The target is a Panacea domain-containing protein from Phytoplasma.

Target sequence: MKDNNNQKEITVFDIANYIIVNSKNDPNLTHMKLHKVIYYSYVKYLLKYKKPLISEKPKAWLYGPVFGKLYFVLKEYYEKQIKKPLPNGKLKKIDIGRQKVIDEILNLCKKLNGYKLSYISHTQEPWIQIYNQRYENNNNIIPDNLLVEYFSKKDNVLK

Starting minibinder: MSKKSKKKKGIREFLKEILEDLDEEMEKVFRKFYKKFDKLMDKIEKMPEDEENKKKRKELEKKADKIFLDYFSEFKKAFDEYEEIEEEYEKLQ

Here is the predicted structure of the unmutated complex.
Amino acid sequence: MKDNNNQKEITVFDIANYIIVNSKNDPNLTHMKLHKVIYYSYVKYLLKYKKPLISEKPKAWLYGPVFGKLYFVLKEYYEKQIKKPLPNGKLKKIDIGRQKVIDEILNLCKKLNGYKLSYISHTQEPWIQIYNQRYENNNNIIPDNLLVEYFSKKDNVLK
Amino acid sequence: MSKKSKKKKGIREFLKEILEDLDEEMEKVFRKFYKKFDKLMDKIEKMPEDEENKKKRKELEKKADKIFLDYFSEFKKAFDEYEEIEEEYEKLQ
């Protein structure tokens, strides 16, 4: 049992490393796919637990929702399969609640690649609304309330 | 093997080849867009935020929106066709 108030904050790199370790047999695990698996895990976790998966918010970038800190680390991978955990995160035990959500999304995305996932995200209002007004608001963060509003009506977050 | 079974197997192989071609097309469309847009966004980010560059910055942003719309249209067409063909492919096992 954990001690009270003793947990370090889970970062996008910790989540990324969990996904990488659990996707060793996925030749499609590129940095693009990794971002989308984290994004949809963020959405699903938010719907289930009413709180964010991590403190960093997804941003509506050109090729869909991404996490800025992770993007800059992963630029060197380009379209290559990511096979090794990132040094920016720790190989630590992610709590069971987060694990179950991430595993569900991994299964849902099992046969999809980053290009298809990016396109799917482009068809969904959270990205569309924020991207279309990104210059007027000086902000491309996709807010949690918009994610809840859109995705709470969905059985499958990829539809 | 019966005529019906042999014809069904031939159709399934044909659909698989179309799916592979559409996958390749989607990848090419995305790669073209990614390279073009990434270079343009680099220009925009490096551009000073002063009045001298304000008009040029807006012009580049409009160009970026046009590039995205062209990409989205091309990708959507291939993706929709892929989904239709994949449904037929799955019916044939």

All structures and binding effects described here come from computed models of the complex, not from measurements.

Can replacing the binder's D23 with methionine, D23M, be considered good for engaging the target?

Prediction: No, it is detrimental. In the starting design, D23 sits on helix 1 and forms a salt bridge with the target's K116. Methionine is longer and uncharged, and the new design cannot be placed on the target with confidence, possibly because that pairing is gone. The starting design remains the current lead.

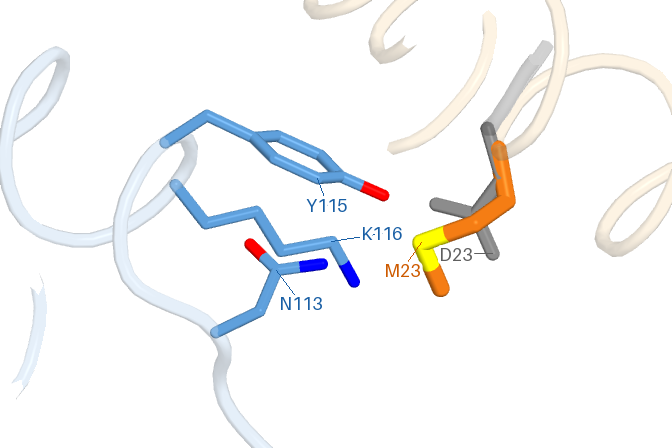
D23M beside target residues N113, Y115 and K116, with the old side chain in gray, the new one in orange and the target's residues in blue. Only one of the repeated predictions is pictured each time, with dashes for its possible hydrogen bonds; the text counts only contacts that most of the models share.

Is there any binding penalty from M26F?

Prediction: Yes, a large one. The binder's M26, also on helix 1, rests against the target's K116, and with phenylalanine there, no reliable binding arrangement emerges. A flexible methionine may fit along the lysine's hydrocarbon stem in a way that a rigid ring cannot.

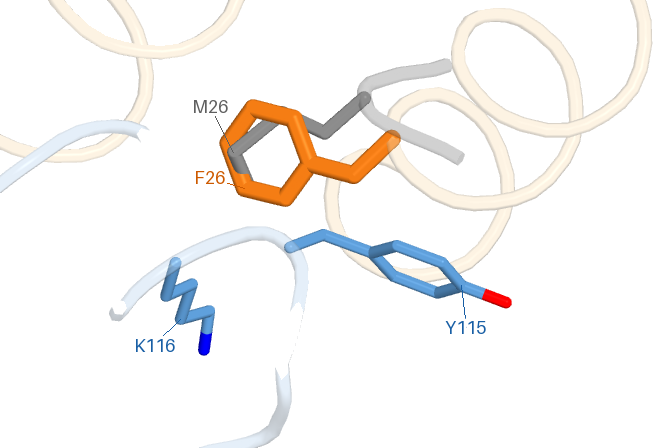
M26F with target residues Y115 and K116.

Does D23A improve, impair or maintain binding?

Prediction: It likely impairs binding. Alanine cannot make the salt bridge to the target's K116, and the binder's placement is again uncertain. Since small and large nonpolar replacements both fall short, bulk alone is unlikely to be the problem.

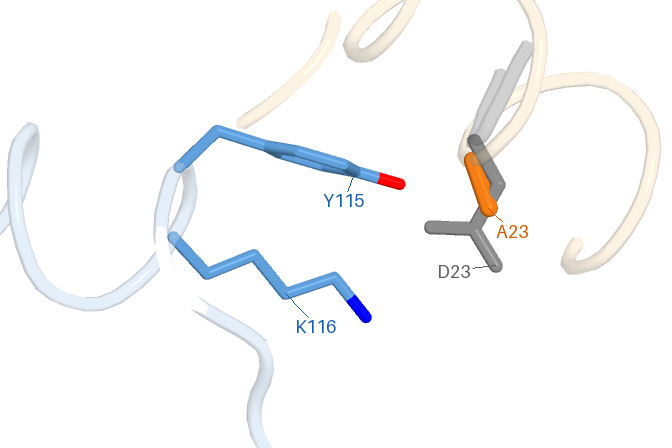
D23A next to the target's Y115 and K116.

Will the target be bound less tightly after K16E and Y34E together?

Prediction: No, far more tightly. Both replacements are on helix 1, where position 16 makes no lasting target contact before or after. The binder's Y34 lies against the target's Y63 and Y78, whereas E34 sits near the target's E79, a like charge that would normally repel it. These contacts do not explain the gain, and neither replacement can be credited alone. Both carry forward in what is now the current lead.

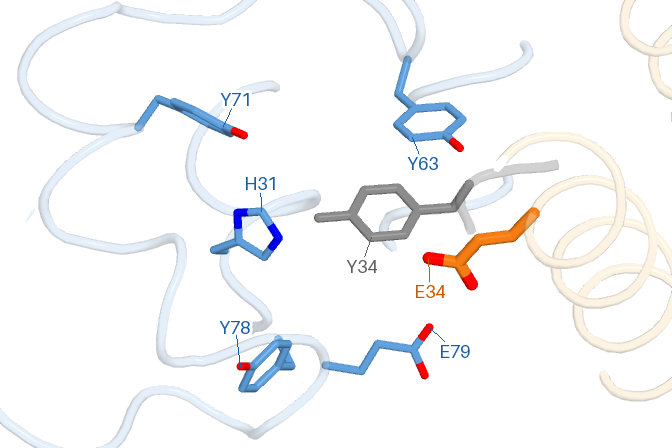
Y34E among target residues including Y63, Y78 and E79.

Can F68L, on helix 2, be regarded as beneficial for binding?

Prediction: No, it is strongly detrimental. In the current lead, F68 nestles against the target's H122 and W127. Leucine keeps only the W127 contact, and the binder's nearby F72 loses touch with the target's T123. The broad aromatic ring seems to span a surface that leucine cannot cover.

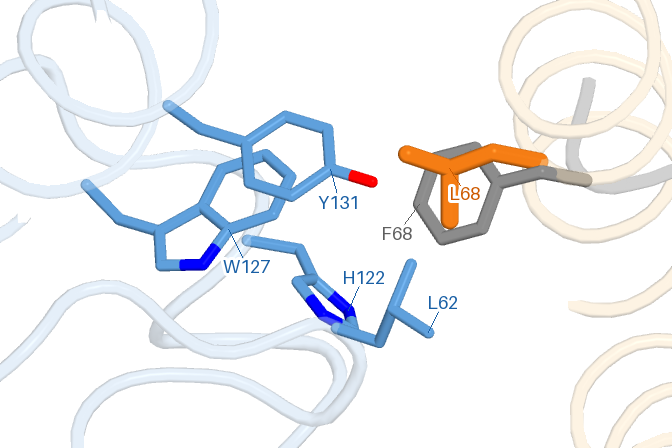
F68L with target residues L62, H122, W127 and Y131.

Does E83F come with a binding penalty?

Prediction: Yes, a heavy one. The binder's E83, on helix 2, only grazes the target's K159, yet the phenylalanine design has no dependable position on the target. Losing a negative charge near that lysine may matter, though so faint a contact hardly accounts for the size of the drop.

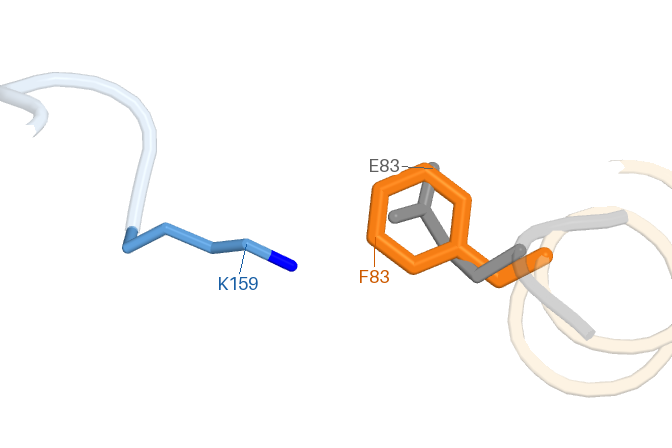
E83F beside the target's K159.

Would you expect F75D to improve, impair or maintain binding?

Prediction: It likely impairs binding severely. From helix 2, the binder's F75 presses against the target's Y115, K116 and Y119. With aspartate, the complex can no longer be modelled confidently. The replacement probably removes a broad nonpolar contact while putting a charge where it is costly to shed water.

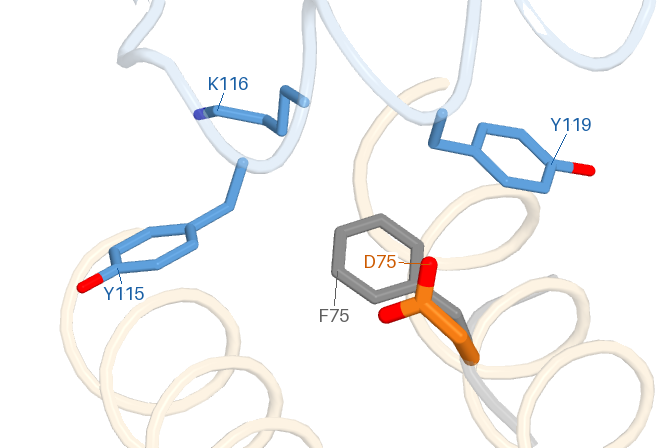
F75D laid onto the earlier design's pose, with target residues Y115, K116 and Y119.

Will the binder hold the target less tightly after F79W?

Prediction: No, about equally tightly. At this helix 2 position, either ring contacts the target's K116, Y119 and I120, although with tryptophan the binder's F75 loses its contact with that lysine. The site appears to accept a larger aromatic without rewarding it, so the current lead keeps F79.

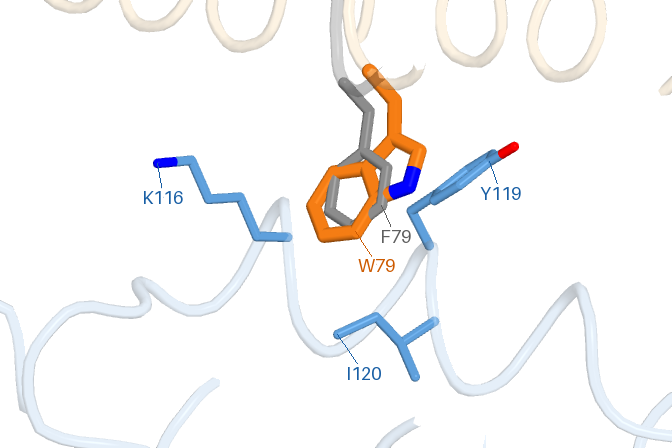
F79W with the target's K116, Y119 and I120.

Can the pair F30L and D65I be counted as helpful for engaging the target?

Prediction: No, it is highly detrimental. The binder's F30, on helix 1, fits against the target's M32, Y63 and Y115, while D65, on helix 2, just brushes the target's R134. With both replaced, no trustworthy binding mode appears. Losing a ring from that largely nonpolar cluster is a plausible cause, but so is losing an acid near an arginine, and this design cannot separate them.

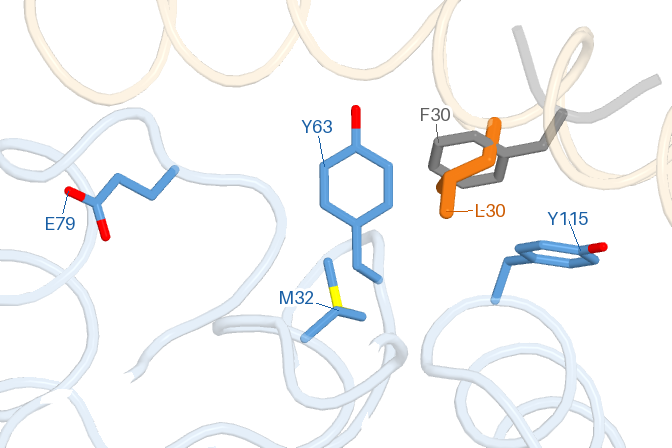
F30L among target residues M32, Y63, E79 and Y115.

Any cost to binding from D23E?

Prediction: Yes, there is a penalty. Glutamate keeps the salt bridge to the target's K116 and adds a hydrogen bond to its N113, but the binder's F75 stops touching that lysine. One reading is that the extra methylene shifts the lysine away from its other partners. An added hydrogen bond does not guarantee a better design.

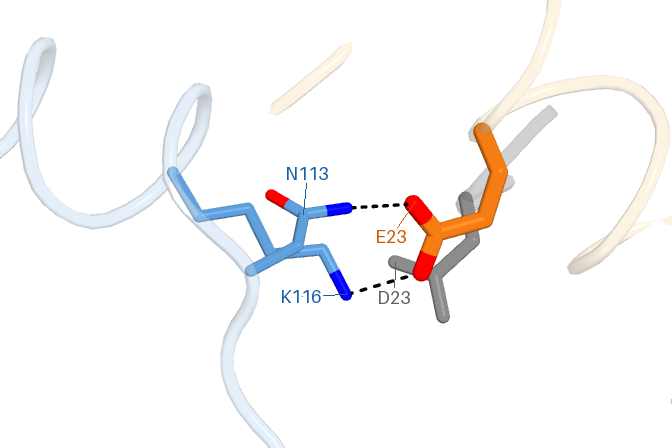
D23E with target residues N113 and K116.

Is R31H likely to improve, impair or maintain binding?

Prediction: It likely improves binding. On helix 1, the binder's R31 forms a salt bridge with the target's E79 and a hydrogen bond with its Y115. Histidine hydrogen-bonds to both and also lies snugly against them, which suggests that a compact polar ring suits this spot better than a long, flexible charged chain. R31H joins K16E and Y34E in the current lead.

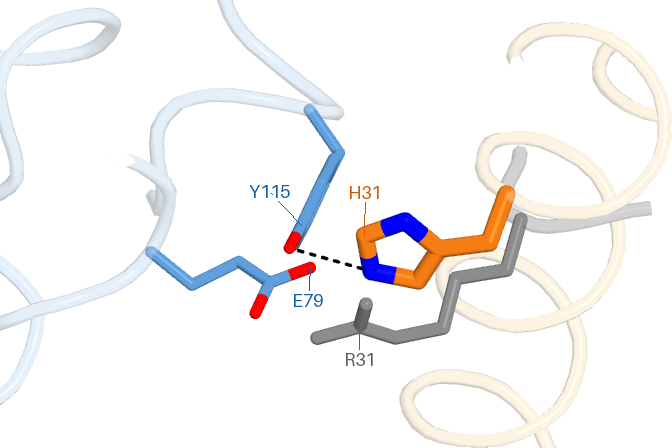
R31H beside the target's E79 and Y115.

Will the target be held less tightly after F30A and D38I?

Prediction: Yes, much less tightly. Alanine removes the ring that the binder's F30 sets against the target's M32, Y63 and Y115, while D38, further along helix 1, has only a glancing contact with that same Y63. The resulting design cannot be positioned reliably. Suspicion falls on position 30 again, but here too a second replacement could share the blame.

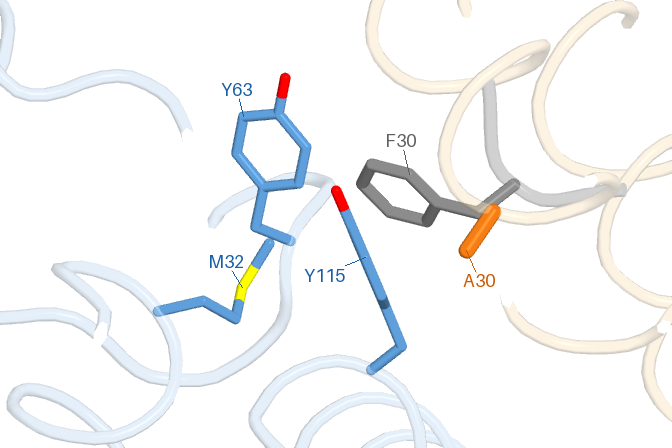
F30A with target residues M32, Y63 and Y115.

Can D23N be regarded as beneficial for engaging the target?

Prediction: No, it is detrimental. Asparagine is about the size of aspartate but neutral, and the salt bridge to the target's K116 becomes a hydrogen bond. Taken with the methionine, alanine and glutamate designs, this suggests that the position needs both a negative charge and a short reach.

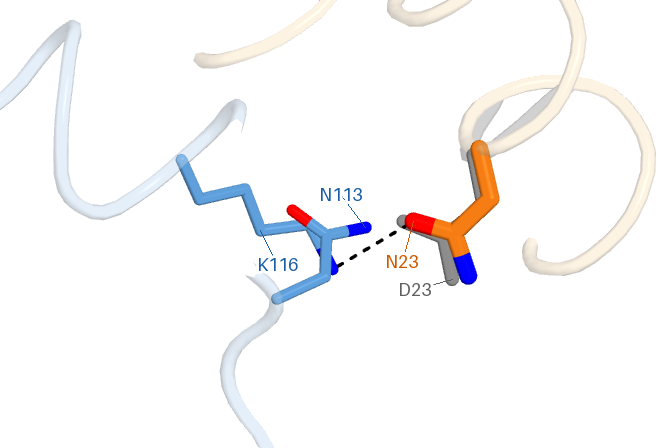
D23N next to the target's N113 and K116.

Is there a binding penalty from E83F now that the current lead carries R31H?

Prediction: Yes, a large one again. Here the binder's E83 forms a salt bridge with the target's K159, whereas F83 finds no consistent partner. The binder's Y82 also loses its hydrogen bond to the target's K116. A new salt bridge between binder E90 and target K111 apparently fails to make up for these losses.

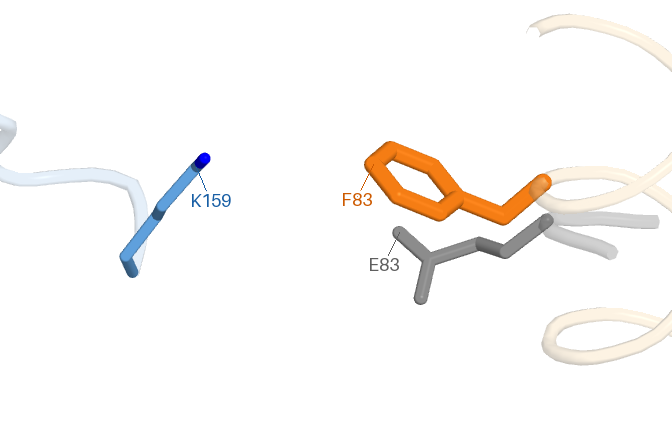
E83F with target residue K159.

Do M26Q and E61H together improve, impair or maintain binding?

Prediction: They likely impair it greatly. In the current lead, M26 leans on the target's K116, and E61, on helix 2, only skims the target's Y135. After the replacements, it is unclear where the binder sits. Polar glutamine may be a poor stand-in for methionine along the lysine's stem, though a contribution from E61H cannot be excluded.

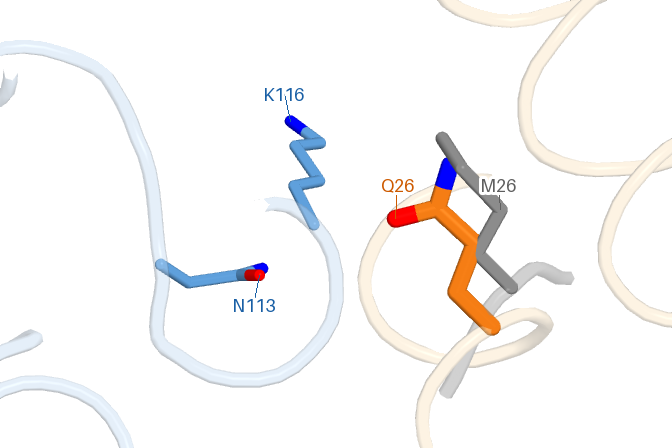
M26Q beside target residues N113 and K116.

Will binding be less tight after F33N and F68L?

Prediction: Yes, far less tight. The binder's F33, on helix 1, has no persistent target contact in the current lead, while F68 meets the target's L62, H122 and W127. The new design yields no convincing complex. F68L was very damaging by itself earlier and may be enough to explain this, leaving the effect of F33N unknown.

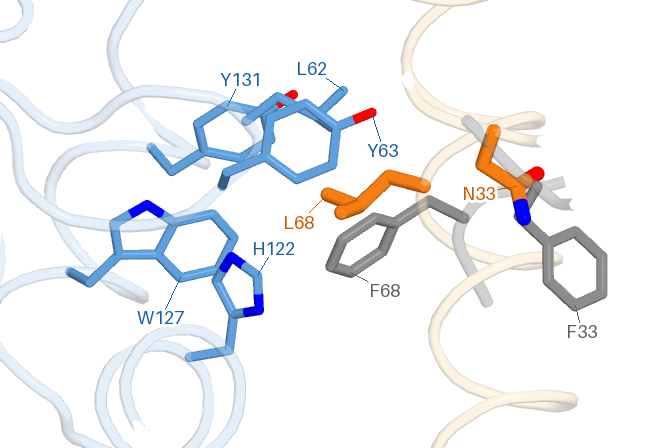
F68L and F33N with target residues L62, Y63, H122, W127 and Y131.

The best design overall carries K16E, Y34E and R31H, and it is predicted to bind far better than the starting design, with a confidently modelled interface.

Final sequence: MSKKSKKKKGIREFLEEILEDLDEEMEKVFHKFEKKFDKLMDKIEKMPEDEENKKKRKELEKKADKIFLDYFSEFKKAFDEYEEIEEEYEKLQ

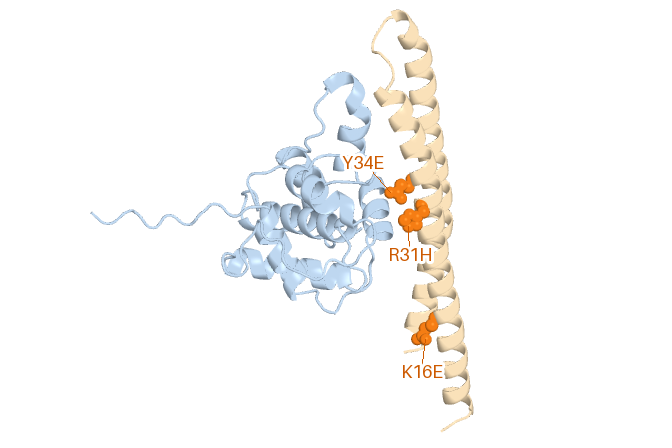
The whole final complex, with the target in pale blue, the binder in pale orange and the side chains that differ from the start as orange spheres.

For this target, the predictions favor an aromatic core spread across two helices. Binder F30 meets target M32, Y63 and Y115, while binder F68, F72, F75 and F79 line the target's helical surface from Y115 to W127. Single replacements support keeping phenylalanine at 68 and 75, whereas the case for F30 rests on paired ones, and F72 is untested. Position 79 takes phenylalanine or tryptophan about equally well.

Around that core, the models favor a short acid at binder position 23 and a flexible, nonpolar methionine at 26, both facing the target's K116. They also favor histidine at 31 against the target's E79 and Y115, and glutamate at 83 near its K159. Glutamates at binder positions 16 and 34 help as a pair, for reasons the contacts leave open. The predictions argue against shrinking the core rings or swapping one for a charge, lengthening or neutralizing D23, and putting phenylalanine at 26 or 83.